# A nanobody against a HicA family toxin

The target was a bacterial HicA family toxin from a type II toxin-antitoxin system.

Target sequence: MTRLAGISGRKAVRAFERAGFVASKPEGSHVTLKKPGFPMLVIPLHREVSPFLLRSQIRRAGLSEEEFLRWL

Starting nanobody, numbered sequentially along the chain: QVQLVESGGGMVQPGGSLRLSCAASGFTLSSYDMSWVRRAPGKGPEWVSYIVSGYSLTIYADSVKGRFTISRDNAKNTLYLQMNSLKPEDTALYYCAREPGYEYDPGVYWGQGTQVTVSS

Backbone model:
């Protein structure tokens, strides 16, 4: 089982905000997040976000999976 | 009714190329996040690529990065996976998958898959 399974888009956005990203107002089914010096993140507002997508966005945020999980 | 039909698989030698297609019907393909998932013999599903709806964001597994390219043609309602520099470890049944849309959307849809076999 991946440690990233079962995480909602809303919870993921909140974790990235705690890590210093600023979330946009939702546009349809996605939220973008920005932080100076980092690529823009795009998080779908799914009930469960694909762990594959989530892992990619965690890496783009400059976080380890352990650091991200602490922000949930 | 939602349908996804994969095609373009086959047998190819190492270093070769294949282009997989996924014809979608019953929904507008560009409105959903889409992915390619593969199942190698004796292994579970492995996401290899993911394309985000409404953005120029594509995501690849490390094992295929630089070799595979996901794309879509909205006019044909079709998703593609261009696979270059193929290796024996890429041998698998390849599925396209429609990821859930909004929070209340029911689960993932996928087709029957198309077989890719890479061997000498």
């Amino acid at each position: 089982m991946t440690r990233l399974a079962g995480i909602s888009g809303r919870k993921a956005v909140r974790a990235f905000e705690r890590a210093g990203f600023v979330a946009s107002k939702p546009e349809g089914s996605h939220v973008t997040l920005k932080k100076p010096g980092f690529p823009m993140l795009v998080i779908p507002l799914h009930r469960e976000v694909s762990p594959f997508l989530l892992r990619s966005q965690i890496r783009r945020a400059g976080l380890s999976e352990e650091e991200f999980l602490r922000w949930l | 009714q939602v349908q996804l039909v994969e095609s373009g698989g086959g047998m190819v030698q190492p270093g070769g190329s294949l282009r997989l297609s996924c014809a979608a019907s019953g929904f507008t393909l560009s409105s959903y996040d889409m992915s390619w998932v593969r199942r190698a013999p004796g292994k579970g599903p492995e996401w290899v690529s993911y394309i985000v709806s409404g953005y120029s964001l594509t995501i690849y597994a490390d094992s295929v990065k630089g070799r595979f390219t996901i794309s879509r043609d909205n006019a044909k309602n079709t998703l593609y996976l261009q696979m270059n520099s193929l290796k024996p470890e890429d041998t698998a049944l390849y599925y396209c998958a429609r990821e859930p849309g909004y929070e209340y959307d029911p689960g993932v849809y996928w087709g029957q898959g198309t077989q890719v076999t890479v061997s000498s």

All structures and changes in binding described here were computed, and none was measured.

## CDR2 and the CDR3 salt bridge

The first variant combined L57I in CDR2 with E103D in CDR3, and its predicted affinity was much lower than the starting design's. Binder L57 had rested against target V42, while binder E103 had formed a salt bridge with target R10 and a backbone hydrogen bond with target L45. The variant could not be placed reliably on the target. A shorter acid may reach R10 less easily, but the two edits could not be judged separately.

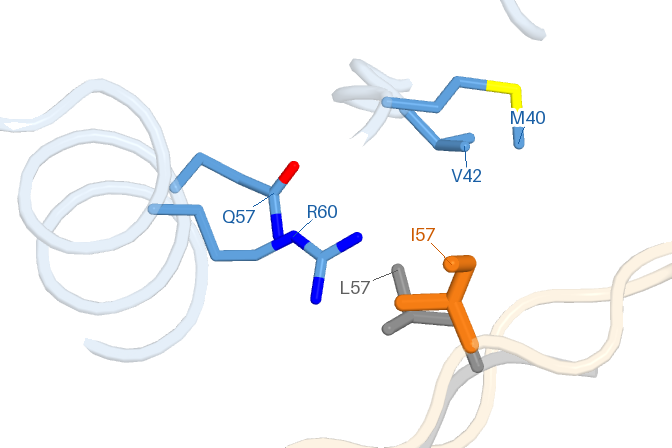
L57I near target M40, V42, Q57 and R60, with the old side chain in gray, the new one in orange and target residues in blue. Only one of the repeated predictions is pictured each time, with dashes for its possible hydrogen bonds; the description keeps to bonds found in a majority of the models.

Y50T, in CDR2, also lowered predicted affinity sharply, leaving the starting design as the incumbent. The tyrosine had lain against target F52 and L53, and with threonine no dependable complex emerged. A small, branched side chain probably could not cover these hydrophobic helix residues as the ring had.

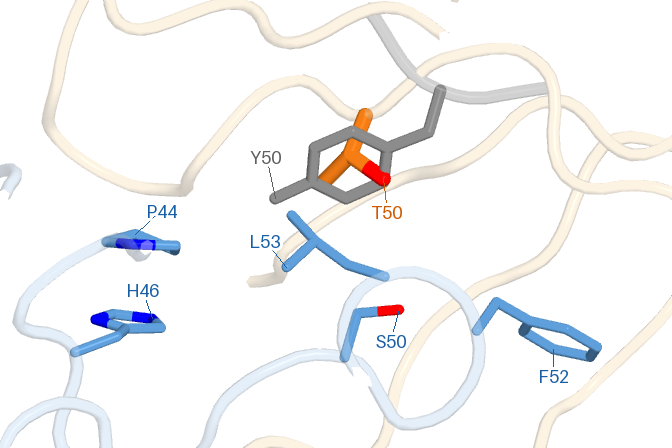
Y50T beside target P44, H46, S50, F52 and L53.

## CDR3 beside target H46

With E99H, predicted affinity was higher, and this variant became the incumbent. Glutamate and histidine both only grazed target H46 and S50, so the contacts did not explain the gain. Removing a negative charge with no clear partner on the target may have helped.

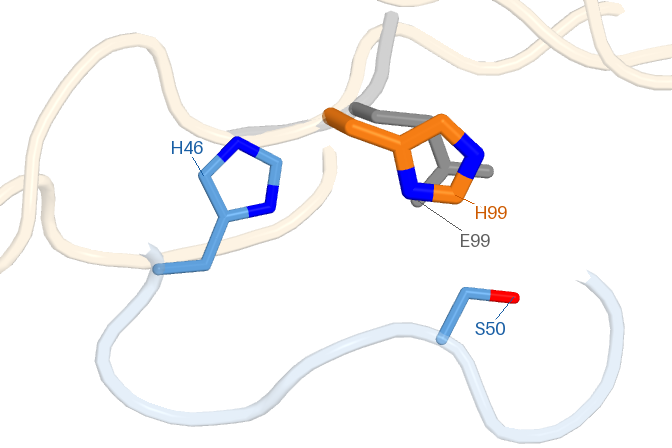
E99H with target H46 and S50.

H99V, at the same position, gave a much lower predicted affinity. Valine stayed marginally in touch with target H46 and lost the light contact with S50. That was a small difference for so large a drop, suggesting that residue 99 might also influence the shape of CDR3.

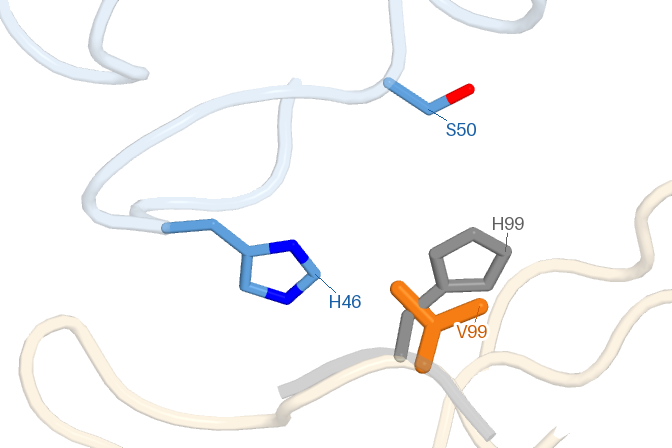
H99V with target H46 and S50.

## CDR2 near target H30, and the far end of CDR3

Trimming a CDR2 side chain with V52A left predicted affinity far below the incumbent's. Valine had made only glancing contact with target H30, V42 and L53, yet the alanine variant had no well-defined placement. The two lost methyl groups may have filled space or supported neighbouring binder side chains.

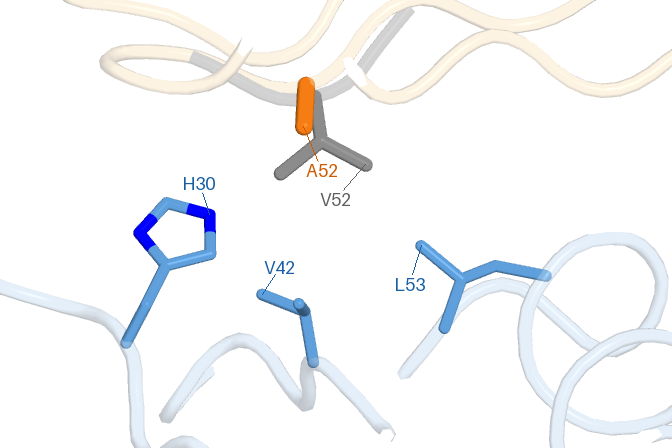
The V52A variant laid onto the earlier design's pose, with target H30, V42 and L53.

Y104D and V108L, made together in CDR3, raised predicted affinity, and both were carried forward alongside H99. Neither position held a steady contact with the target before or after. An effect on loop conformation or overall charge was possible, but the contacts offered no explanation, and neither edit could be credited alone.

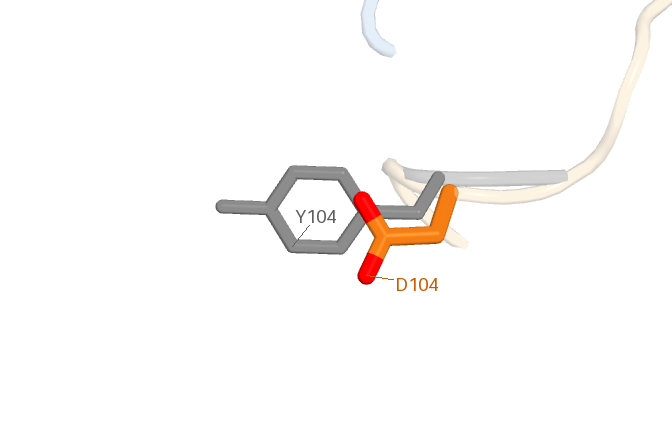
Y104D, with no target residue close enough to be drawn.

## CDR2 across the target's strands and helix

The next variant paired V52F with T58K, and predicted affinity fell steeply. In the incumbent, binder V52 sat against target H30, while binder T58 had no lasting partner on the target. No reliable complex was obtained for the variant. Crowding by the phenyl ring was plausible, although this pair did not isolate it.

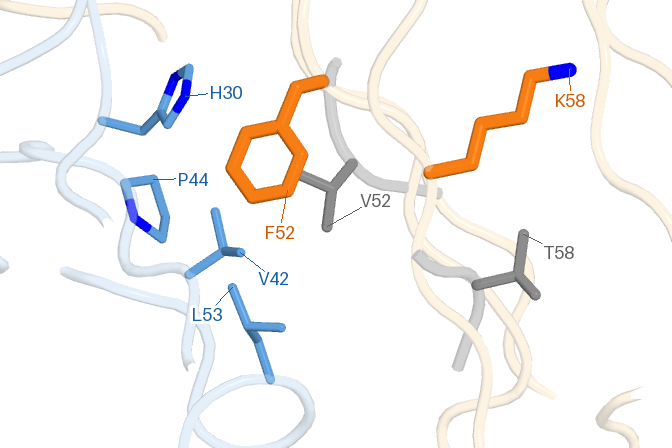
V52F and T58K, with target H30, V42, P44 and L53.

Predicted affinity was also much lower for Y50L with S53G. Leucine kept the contacts with target F52 and L53 but lost the one that tyrosine made with target S50. Binder residue 53 merely brushed target H30 in either form. As with Y50T, the result fitted a need for the broad aromatic ring, though glycine could also have loosened CDR2.

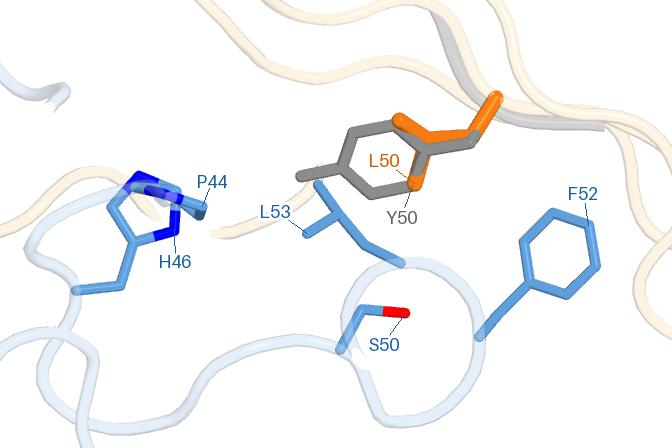
Y50L among target P44, H46, S50, F52 and L53.

Combining V52F with the CDR3 edit Y102G made predicted affinity far lower. Phenylalanine kept the contact with target H30 and added V42 and P44, while glycine gave up the tyrosine's packing against target S29. Elsewhere, binder Y50 lost target S50, and binder K65 no longer lay near the like charge of target R59. Neither the added packing nor the presumed relief of repulsion was enough, and the cost could not be assigned to one edit from this variant.

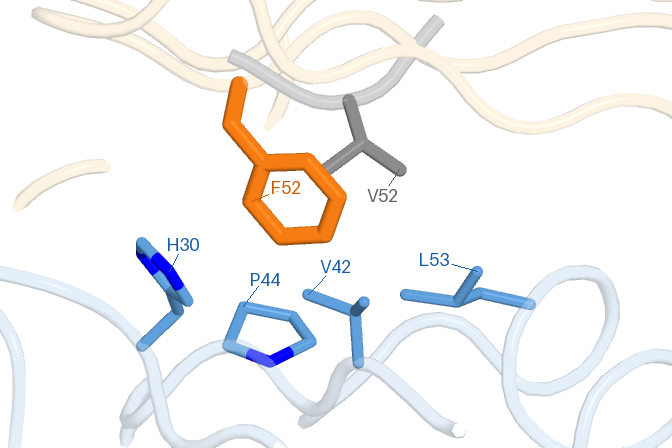
V52F facing target H30, V42, P44 and L53.

L57I on its own gave a lower predicted affinity than the incumbent. Both isomers lay against target V42, and a salt bridge appeared between binder D105 and target R47, so the contacts did not account for the decline. Branching closer to the backbone may have fitted this strand surface less well. The milder loss hinted that E103D had contributed in the first variant, although the backgrounds differed.

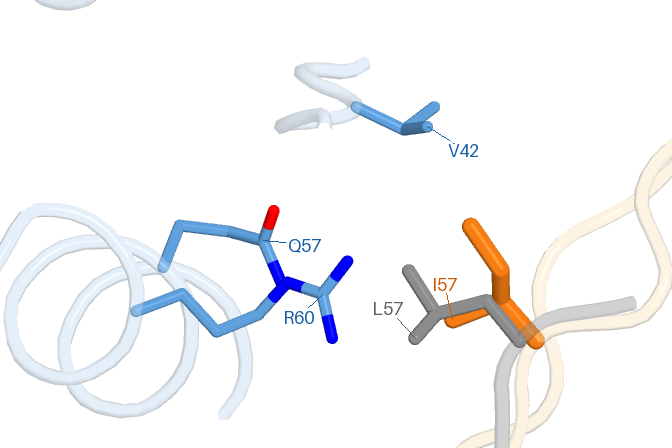
L57I next to target V42, Q57 and R60.

## CDR1 and CDR2 around target H30

D33V in CDR1 and I59F in CDR2 together brought a large fall in predicted affinity. Binder D33 had formed a hydrogen bond with target H30, and binder I59 had nestled against F52, L53 and S56 on the target helix. The variant's position on the target was uncertain. Valine could not supply that hydrogen bond and phenylalanine may have crowded the helix, so either edit could have been responsible.

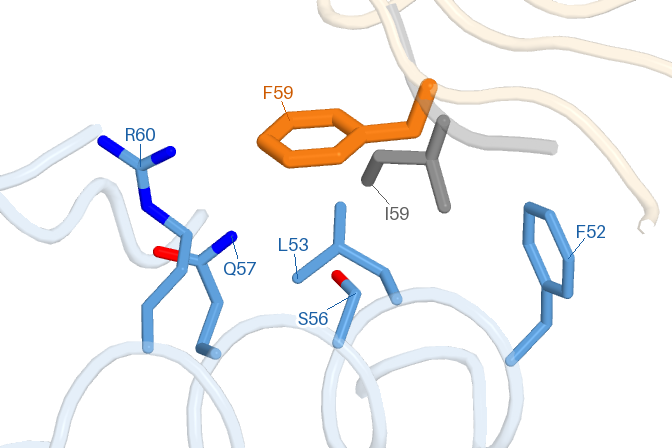
I59F with target F52, L53, S56, Q57 and R60.

The single edit D33L likewise left predicted affinity much lower. Leucine resembles aspartate in shape but has no side-chain oxygen to pair with target H30, and no convincing bound arrangement was found. This site appeared to need a polar partner for the histidine.

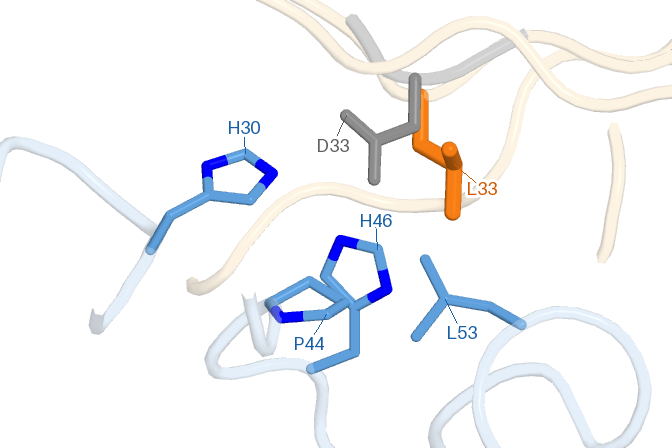
The D33L variant laid onto the earlier design's pose, with target H30, P44, H46 and L53.

When V52F was made alone, predicted affinity was far lower. The ring again reached beyond target H30 to V42 and P44, and binder Y50 again lost target S50. This edit was therefore enough to cause a large loss, perhaps by disturbing the packing around it. Taken with V52A, it suggested a space suited to something about the size of valine.

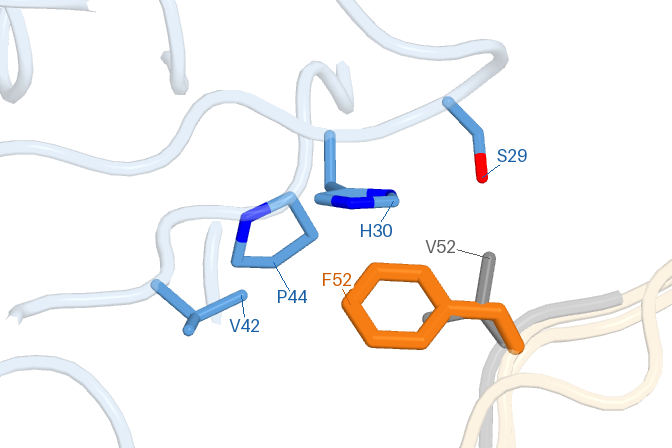
V52F with the old binder laid onto the new pose, showing target S29, H30, V42 and P44.

## CDR3 along the target's loops

Y102G alone raised predicted affinity and became part of the incumbent. The tyrosine's packing against target S29 gave way to faint contacts with S29, L45 and H46. Next door, binder E103 gained packing against target L45 and the backbone-to-backbone hydrogen bond with it, a bond present in the starting design but absent from the previous incumbent. Glycine's flexibility probably let the two backbones align. Its benefit had apparently been masked by V52F in the earlier pair.

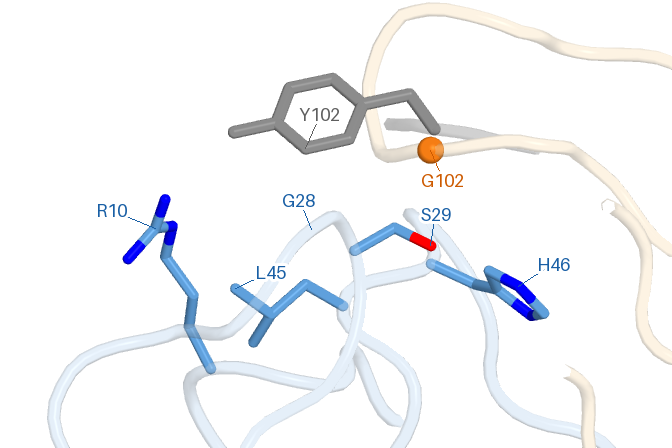
Y102G with target R10, G28, S29, L45 and H46.

Another glycine edit in CDR3, H99G, sent predicted affinity much lower. Histidine had only skimmed target H46 and S50, but the variant could not be positioned with any certainty. Since glutamate, valine and glycine all ranked below histidine, its particular shape and polarity may have supported the base of the loop.

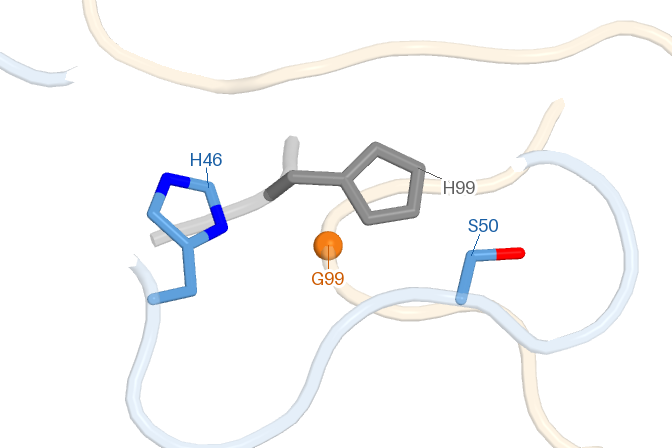
H99G near target H46 and S50.

## Polar positions in CDR2 and CDR1

T58K by itself left predicted affinity essentially unchanged, and the incumbent kept its threonine. Neither side chain engaged the target consistently, which fitted a position able to tolerate extra length and charge. This also pointed to V52F as the main cause of the loss when the two were paired.

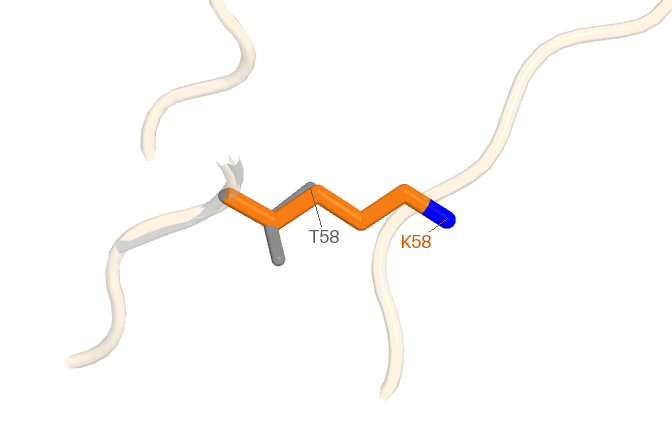
T58K, with no target residue near enough to be shown.

With D33V alone, predicted affinity dropped far below the incumbent's. The edit removed the carboxylate that had bonded to target H30, and no trustworthy complex remained. Two hydrophobic replacements of different size had now fared alike, strengthening the inference that the polar interaction mattered.

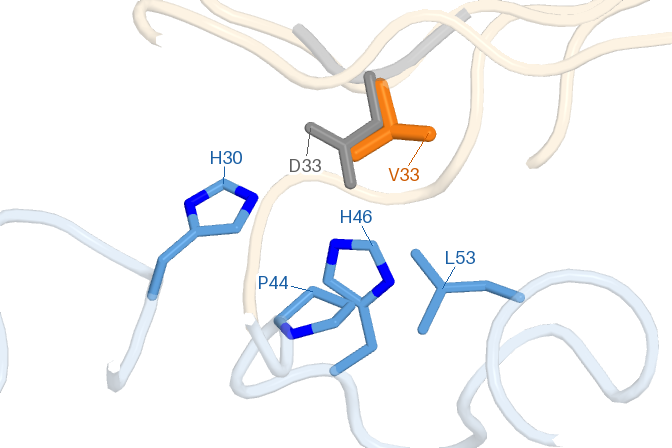
The D33V variant laid onto the earlier design's pose, with target H30, P44, H46 and L53.

## The whole interface

The best design carried E99H, Y102G, Y104D and V108L. Its predicted affinity was much higher than the starting design's, and its interface was modelled with confidence.

Final sequence: QVQLVESGGGMVQPGGSLRLSCAASGFTLSSYDMSWVRRAPGKGPEWVSYIVSGYSLTIYADSVKGRFTISRDNAKNTLYLQMNSLKPEDTALYYCARHPGGEDDPGLYWGQGTQVTVSS

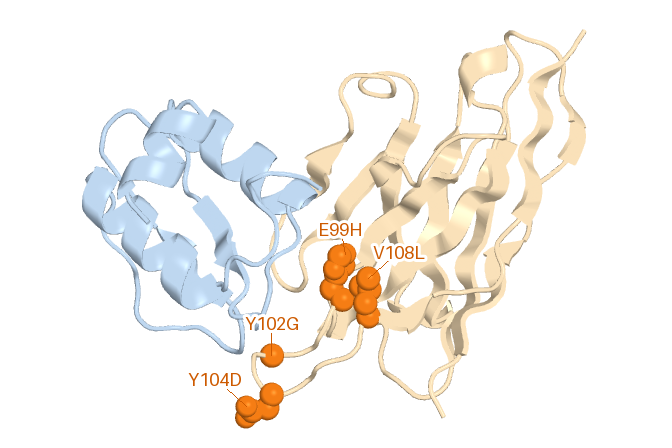
The final complex, with the target in pale blue, the binder in pale orange and the side chains that differ from the start as orange spheres.

On the target helix, the predictions favored hydrophobic cover. Binder Y50 and I59 lay over target F52 and L53, with framework W47 and A61 also meeting F52. Of these, only Y50 was edited alone, and the evidence supported keeping its aromatic ring. Binder D62 formed a salt bridge with target R59, while binder K65 kept a like charge close to that arginine; neither was varied.

On the target strands, the predictions favored aspartate at binder position 33 as a hydrogen-bond partner for target H30, a compact valine at binder position 52, and leucine at binder position 57 against target V42. Binder Y55, never edited, spanned target H30, T32, M40 and V42.

Along the target loops, the favored CDR3 worked largely through backbone hydrogen bonds: binder P100 to target H46, binder G101 to target S29, and binder E103 to target L45 and R47. The E103 side chain also paired with target R10. This arrangement went with histidine at 99, glycine at 102 and the D104 and L108 pair in the binder.

The predictions argued against hydrophobic residues at binder position 33, a small side chain at 50, alanine or phenylalanine at 52, isoleucine at 57, and valine or glycine at 99. They also favored caution with lightly contacting residues, since edits to binder V52 and H99 caused large losses in predicted affinity, even when V52F added contacts.